# Antibody variants against a RelE/ParE family toxin

The target is a type II toxin-antitoxin system RelE/ParE family toxin from Bacillales.

Target sequence: MPEYKVKIRKPAAKYYEKLPAKLKNKVKDVINQLRENPYAIPNVKPLEGSEHDDFRIRIGSLRLLYRIQNNTLIIIVLDLGPRGDIYK

Starting antibody Fv, with heavy (HC) and light (LC) chains each numbered sequentially: VH: QVQLVQSGAEVKKPGASVKVSCKAFGYTFTYYRMHWVRQAPGQGLEWVGWILPSDGGTNYAQKFQGRVTMTRDTSISTAYMELSRLRSDDTAVYYCARHESLVNALSIWGQGTMVTVSS VL: DIQMTQSPSSVSASVGDRVTIACRASESVDNYLNWYQQRPGKAPQLLIYAASKLESGVPSRFSGSGSGTDFTLTINSLQPEDFATYYCQQNYRTPVTFGGGTKLEIK

Modelled complex:
């Protein structure tokens, strides 16, 4: 498996830094799993209509939007997911 | 909370082997790569290699290839580094350190294990 | 292998001084450059990652800059607890490599 690097967009990084420690740890766990196997994560949904390999996943009530490009995992969005969302 | 606790100091003779343990607390052991880094007395930091605990995959610095073996026991959240055919210049503090992918860095370090090789 | 060269190897300074420490990579590491602080008898601690981002709990008097091959750690207004050894480290490609270290001593 190639070694993926991780980058995080500024708004997502700011949101992450405000999280309580328990939620920060959940986000860390998910990002480390994605780094090791970015294509074989259950409950991941690719974004339709994107020109990129863009994906979304739920972390409890949080939404994570990420891109896989050039052996890099790019964290684009981390925020509260919409109510009645698709992870059910 | 999140911490790495290493086994105690070892004194060995040249030609022997040493196995250092690193027990992880407060996080999911199999999700994070574990690195080993050593530091000879008065010297800088030298990377030895890493292990991925989930599948046991490893990557060793070329200078240690053939002499180092990294293993883990996932049932007790413990990583191991074994170095064989010890020489006096293997005298160092050996650290385990958890890789944090969000920052691409070694964010949590064990306390270190002093290994002394004396003739 | 990517060689990391730090300079100076040691620096003597007073509380309140501004110190800069340089790190050069033998080839581009993009921004995959980290800085660690090691106090005597202690394990290293992550200080700066991604060339310029402060780890949680690190005082704002620390800053990092650079990309590619040339990087700088700056400490503004030195405090007594800042007298330690500093290491740069690339995590762009295995093998992971560290700079030789810069020992910051009290004048």
């Amino acid at each position: 498996m190639p070694e993926y690097k991780v980058k995080i967009r500024k708004p997502a990084a700011k949101y992450y830094e405000k999280l309580p420690a328990k939620l920060k740890n959940k986000v860390k766990d998910v990002i480390n799993q994605l780094r090791e196997n970015p294509y074989a994560i259950p409950n991941v949904k690719p974004l339709e209509g994107s020109e990129h390999d863009d994906f979304r996943i739920r972390i409890g009530s949080l939404r994570l939007l990420y891109r896989i490009q050039n052996n890099t995992l790019i964290i684009i969005v981390l925020d509260l997911g919409p109510r009645g969302d698709i992870y059910k | 909370q999140v911490q790495l606790v290493q086994s105690g100091a070892e004194v060995k003779k040249p030609g022997a082997s040493v196995k250092v343990s690193c027990k992880a607390f407060g996080y999911t052991f199999t999700y994070y790569r574990m690195h080993w880094v050593r530091q000879a007395p008065g010297q800088g930091l030298e990377w030895v290699g890493w292990i991925l605990p989930s599948d046991g995959g490893t990557n060793y610095a070329q200078k240690f290839q053939g002499r180092v073996t990294m293993t883990r026991d996932t049932s007790i959240s413990t990583a191991y580094m074994e170095l064989s055919r010890l020489r006096s210049d293997d005298t160092a503090v050996y650290y385990c350190a958890r890789h944090e992918s969000l920052v691409n860095a070694l964010s949590i370090w064990g306390q270190g294990t002093m290994v002394t090789v004396s003739s | 292998d990517i060689q990391m060269t730090q300079s100076p190897s040691s620096v003597s300074a007073s509380v309140g001084d501004r110190v800069t420490i340089a790190c050069r990579a033998s080839e581009s590491v993009d921004n995959y450059l980290n800085w660690y602080q090691q106090r005597p008898g202690k394990a290293p601690q992550l200080l700066i990652y991604a060339a310029s981002k402060l780890e949680s709990g690190v005082p704002s008097r620390f800053s990092g800059s650079g990309s590619g091959t040339d990087f700088t750690l700056t400490i503004n207004s030195l405090q007594p607890e800042d007298f330690a050894t500093y290491y740069c480290q690339q995590n762009y490609r295995t093998p992971v490599t560290f700079g030789g270290g810069t020992k910051l001593e009290i004048k």

Every structure and binding effect described here is a computed prediction, not a measurement.

## Trial 1

Does HC R33Y + HC L102I + LC Y92Q improve binding over the starting design?

Prediction: No, binding declines sharply. In the parent sequence, HC Arg33 forms salt bridges with target Glu3 and Glu36, HC Leu102 rests against target Ile8, Tyr16 and Ile31, and the LC Tyr92 backbone hydrogen-bonds to target Lys5. The variant cannot be placed reliably. Losing the salt bridges is a plausible cause, but no change is isolated.

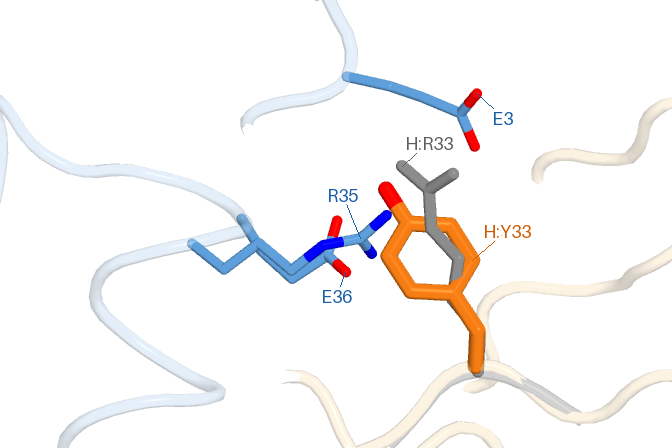
HC R33Y, overlaid on the parent's pose near target Glu3, Arg35 and Glu36, with the old side chain gray, the new one orange and target residues blue. Dashes in these pictures mark polar contacts in a single prediction; some don't hold up in repeat predictions, and the text doesn't count them.

## Trial 2

Which binds more strongly, HC L102F or the parent sequence?

Prediction: The parent sequence. HC Leu102 sits in CDR-H3 against the hydrophobic patch of target Ile8, Tyr16 and Ile31. Phenylalanine is also hydrophobic, so its larger, rigid ring may be the problem, though its placement is uncertain.

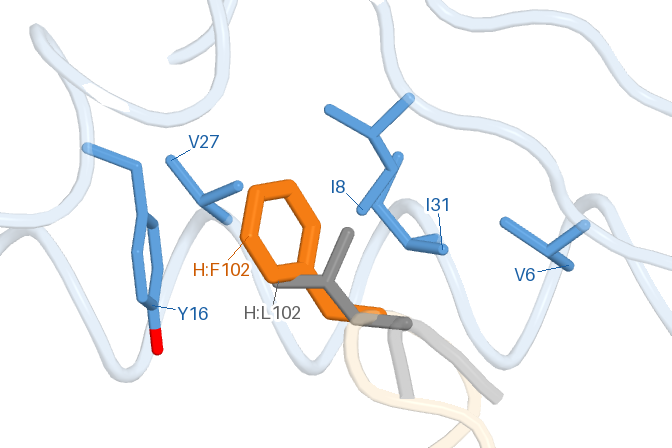
HC L102F beside target Ile8, Tyr16, Val27 and Ile31.

## Trial 3

Would you expect HC S101F to destabilise the complex?

Prediction: Yes, the complex is likely destabilised. HC Ser101, in CDR-H3, nestles against target Asn32 and Arg35 and hydrogen-bonds to both. No dependable pose emerges with phenylalanine, which lacks the hydroxyl and probably crowds this polar site.

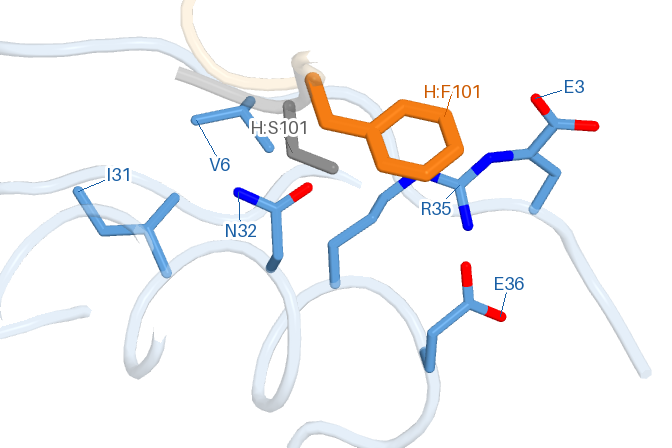
HC S101F near target Ile31, Asn32 and Arg35.

## Trial 4

Is binding better after HC Y31F + LC Y92I?

Prediction: No, it is worse. HC Tyr31, in CDR-H1, lies against target Asp29 and Gln33, polar neighbours that may prefer tyrosine to phenylalanine. LC Tyr92, in CDR-L3, bonds to target Lys5 through its backbone, as isoleucine could in principle. With the variant's geometry unresolved, either change could be responsible.

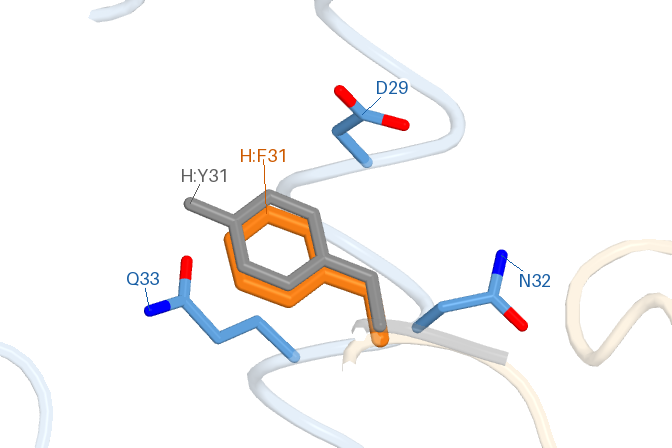
HC Y31F beside target Asp29, Asn32 and Gln33.

## Trial 5

How would you rate the effect of LC Y32L + LC Y92L on binding?

Prediction: Harmful, most likely. Both tyrosines meet target Lys5, LC Tyr32 by packing from CDR-L1 and LC Tyr92 through its backbone. An aromatic face may support lysine's long side chain better than leucine does, but the new contacts are unclear.

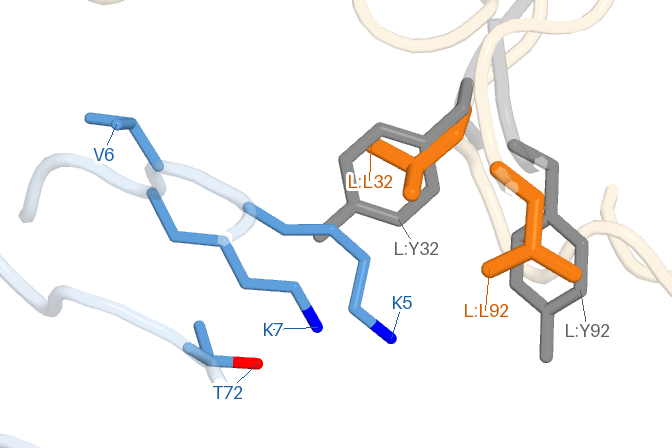
LC Y32L + LC Y92L near target Lys5, Val6 and Lys7.

## Trial 6

Would HC Y32F + HC H99L + LC Y49F help or hurt the interaction?

Prediction: Hurt. In the parent sequence, HC Tyr32 hydrogen-bonds to the side chain and backbone of target Asp29, HC His99 leans on target Arg35, and framework LC Tyr49 grazes target Glu17. Removing the HC Tyr32 hydroxyl may be costly, but the changes come together and give no trustworthy pose.

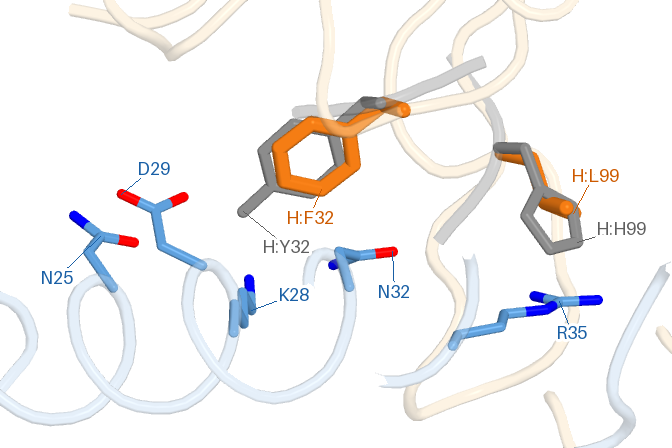
HC Y32F + HC H99L near target Lys28, Asp29, Asn32 and Arg35.

## Trial 7

Compared with the parent sequence, does HC H99N improve binding?

Prediction: No, binding declines. Asparagine replaces the CDR-H3 ring that rests against target Arg35 with a smaller polar amide. It may fill the space less well, although the model cannot settle on an arrangement.

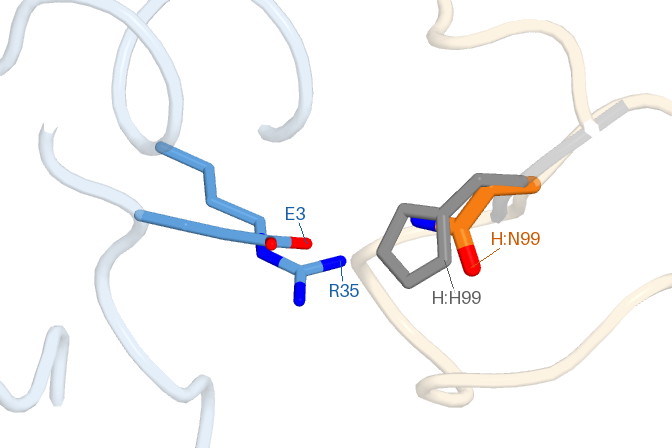
HC H99N near target Glu3 and Arg35.

## Trial 8

Which binds more strongly, HC H99L or the parent sequence?

Prediction: The variant appears stronger, and it becomes the parent sequence. HC Leu99 only brushes target Asn32 and Arg35, and HC Asn104 loses its hydrogen bond to the target Val6 backbone, so the contacts do not explain the gain. Since asparagine fares worse, nonpolar bulk may help support the loop. The result also suggests that the loss in trial 6 involves the tyrosine changes.

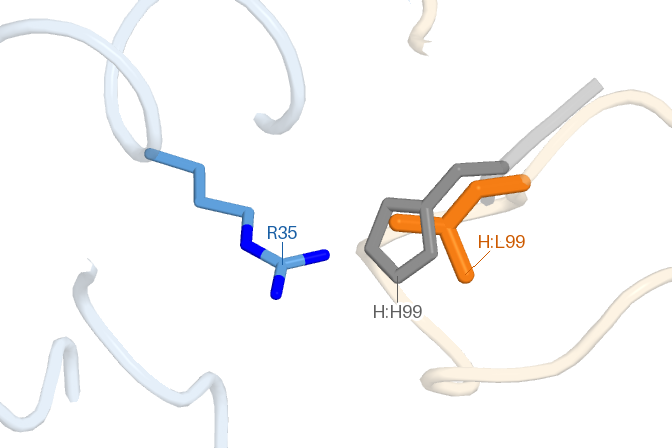
HC H99L beside target Arg35.

## Trial 9

Would you expect HC Y31R to destabilise the complex?

Prediction: Yes, and severely. Arginine removes the ring lying against target Asp29 and Gln33, and the variant has no well-defined pose. Ring packing seems to matter more here than placing a positive charge near the aspartate.

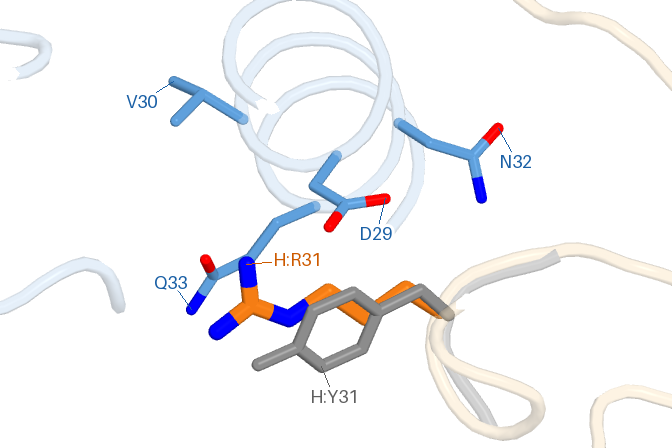
HC Y31R near target Asp29, Asn32 and Gln33.

## Trial 10

Is binding better after HC L52R + HC S107D + LC N31D?

Prediction: Better, yes, and all three changes enter the parent sequence. In CDR-H2, HC Arg52 keeps leucine's packing against target Glu36 and adds a salt bridge. In CDR-L1, LC Asp31 turns a glancing contact with target Lys7 into a salt bridge. HC Asp107, like the serine before it, makes no lasting target contact.

Elsewhere, LC Tyr32 gains a hydrogen bond to the target Val6 backbone, while HC Tyr32 and HC Arg33 lose packing against target Lys28 and Glu3, respectively. Charge pairing probably drives the gain, though no change is tested alone.

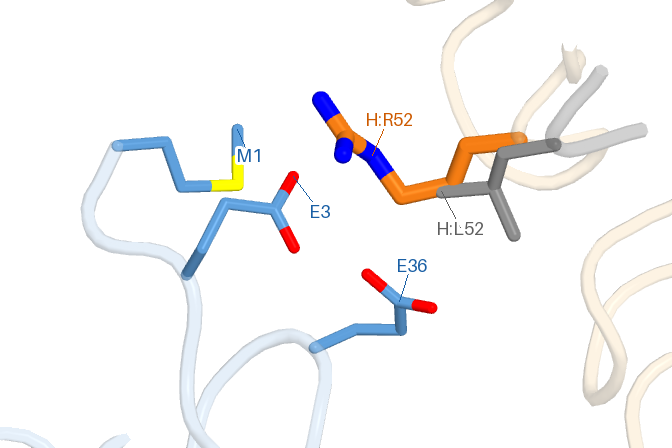
HC L52R near target Met1, Glu3 and Glu36.

## Trial 11

How would you rate HC Y31S + HC E100D + LC Y32R?

Prediction: Very harmful, most likely. HC Ser31 still touches target Asp29 but loses Gln33. LC Arg32 puts positive charge beside target Lys5 and gives up tyrosine's contacts with target Val6 and Lys7, while LC Asp30 loses its salt bridge to that same Lys7. HC Asp100 keeps glutamate's contacts and adds a salt bridge to target Lys28. The lost rings and charge repulsion plausibly outweigh this and the other new contacts.

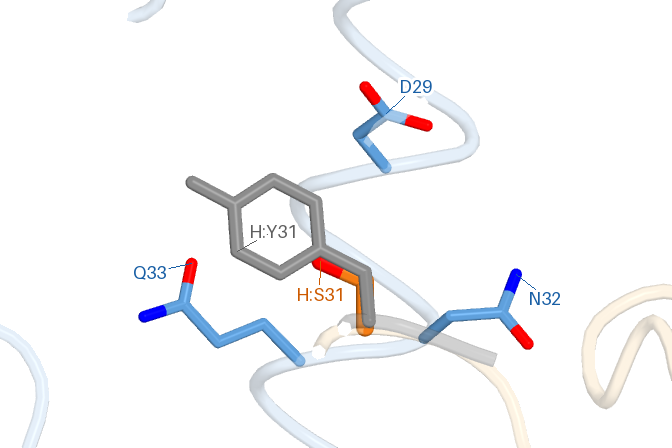
HC Y31S beside target Asp29, Asn32 and Gln33.

## Trial 12

Would HC E100Q + LC D31Y help or hurt the interaction?

Prediction: Hurt, by a large margin. HC Glu100 lies against target Lys28 and hydrogen-bonds to target Asn32, while LC Asp31 pairs with target Lys7. How the variant docks is uncertain, but each change removes a negative charge beside a lysine, which may explain the loss.

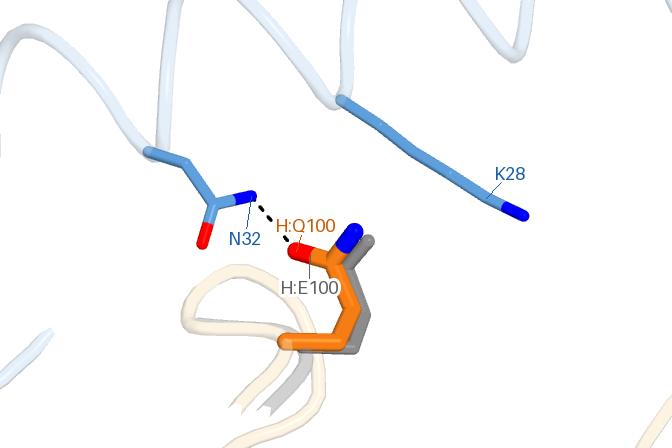
HC E100Q beside target Lys28 and Asn32.

## Trial 13

Does HC Y31S + HC R52K + HC S101F improve binding over the parent sequence?

Prediction: No, binding falls steeply. The variant, which cannot be positioned with confidence, lacks the ring facing target Asp29 and Gln33 and the small hydroxyl side chain beside target Asn32. HC S101F is a suspect because it is unfavorable alone in trial 3. HC Lys52 retains the charge that suits target Glu36, but its own effect is unknown.

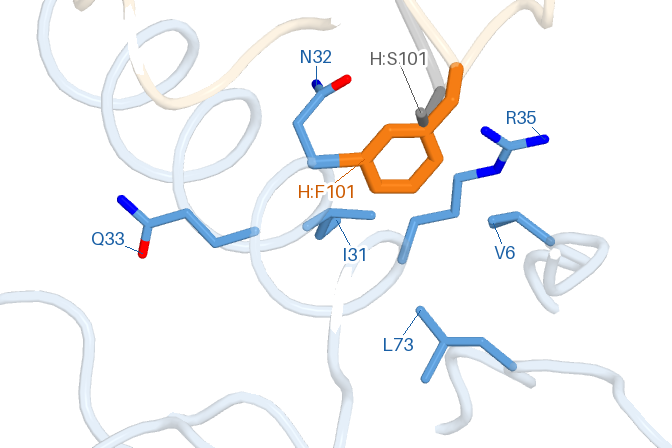
HC S101F near target Ile31, Asn32, Gln33 and Arg35.

## Trial 14

Which binds more strongly, HC E100D + LC K53W or the parent sequence?

Prediction: The variant appears stronger, and it becomes the parent sequence. The shorter HC Asp100 keeps the hydrogen bond to target Asn32 and gains a salt bridge to target Lys28. In CDR-L2, where LC Lys53 makes no stable contact, tryptophan spreads across target Lys10, Ala13, Lys14 and Glu17.

HC Asp107 and HC Tyr32 now also engage target Lys28, and HC Asn104 regains its bond to target Val6. Both charge pairing and broader packing may contribute, but their shares cannot be separated.

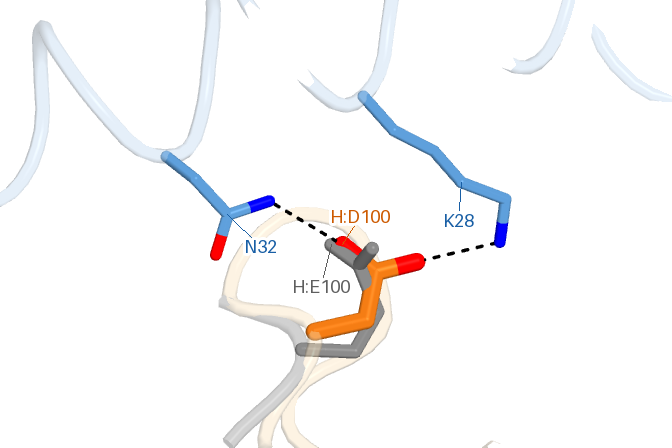
HC E100D beside target Lys28 and Asn32.

## Trial 15

Would you expect LC D30Q + LC W53E + LC Y92E to destabilise the complex?

Prediction: Yes, the complex is likely destabilised. LC Gln30 loses the salt bridge to target Lys7, LC Glu53 loses tryptophan's hold on the target helix, and LC Glu92 only skims target Lys5, although the LC Asn91 backbone picks up a bond to it. Adding acids near lysines apparently does not make up for these losses.

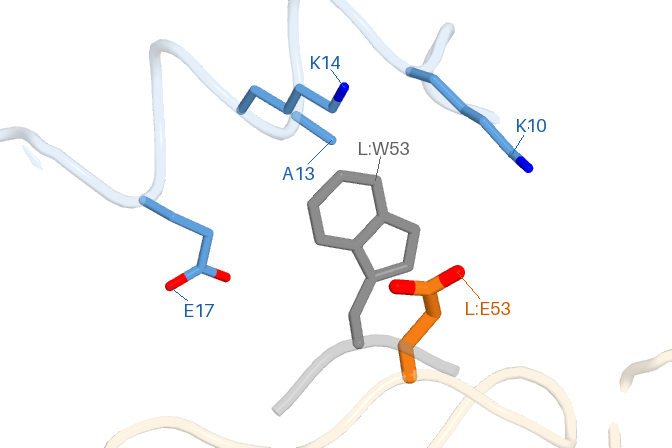
LC W53E near target Lys10, Ala13, Lys14 and Glu17.

## Trial 16

Is binding better after HC S101D?

Prediction: No, it is far worse. HC Ser101 hydrogen-bonds to target Asn32 and Arg35. Aspartate might seem suited to the arginine, yet it gives no reliable pose. Like phenylalanine, it is larger than serine and lacks the hydroxyl donor, which suggests a tight site with specific bonding needs.

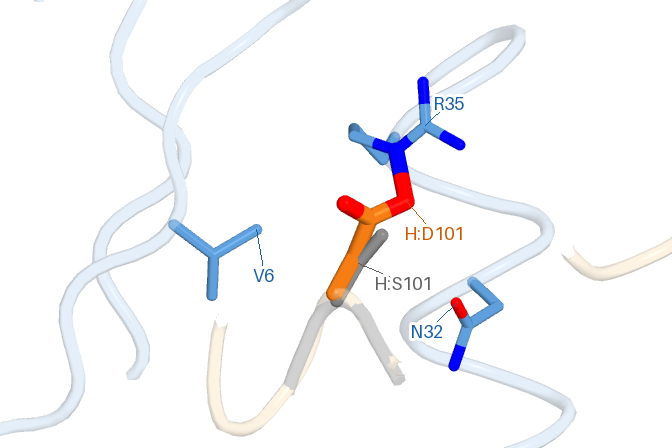
HC S101D near target Val6, Asn32 and Arg35.

## The final design

The best design comes from trial 14 and carries HC L52R + HC H99L + HC E100D + HC S107D + LC N31D + LC K53W. Its interface is modelled with confidence, and it is predicted to bind far better than the start.

Final sequence: VH: QVQLVQSGAEVKKPGASVKVSCKAFGYTFTYYRMHWVRQAPGQGLEWVGWIRPSDGGTNYAQKFQGRVTMTRDTSISTAYMELSRLRSDDTAVYYCARLDSLVNALDIWGQGTMVTVSS VL: DIQMTQSPSSVSASVGDRVTIACRASESVDDYLNWYQQRPGKAPQLLIYAASWLESGVPSRFSGSGSGTDFTLTINSLQPEDFATYYCQQNYRTPVTFGGGTKLEIK

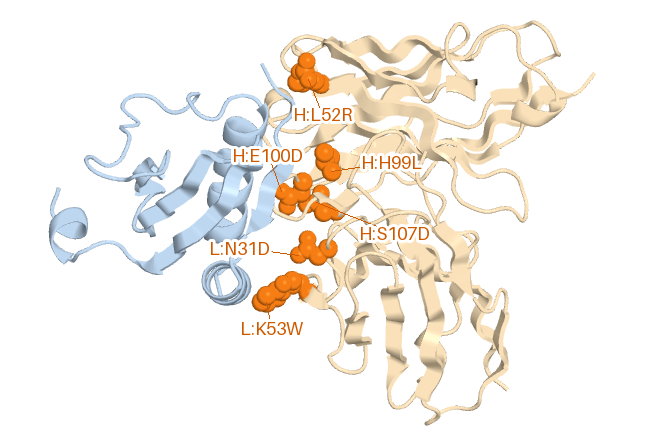
The whole final complex, with the target pale blue, the binder pale orange and side chains that differ from the start as orange spheres.

## What this target wants from a binder

At the centre, around target Lys28 to Arg35, the predictions favor a close fit: tyrosines at HC 31 and 32, a small hydrogen-bonding serine at HC 101, and leucine at HC 102 against target Tyr16, Val27 and Ile31. Leucine is also preferred at HC 99, despite little direct contact.

They also favor complementary charges. HC Arg33 and Arg52 face the acidic patch of target Glu3 and Glu36, HC Asp100 and Asp107 meet target Lys28, and LC Asp30 and Asp31 meet target Lys7. Aromatic residues extend the interface, with LC Tyr32 and Tyr92 at target Lys5 and LC Trp53 on the target helix from Lys10 to Glu17. These charge and light-chain preferences rest on combined changes, so each is less certain individually.

The predictions argue against bulk or negative charge at HC 101, phenylalanine at HC 102, removing paired charges, and trading well-packed rings for charged side chains merely because an opposite charge is nearby.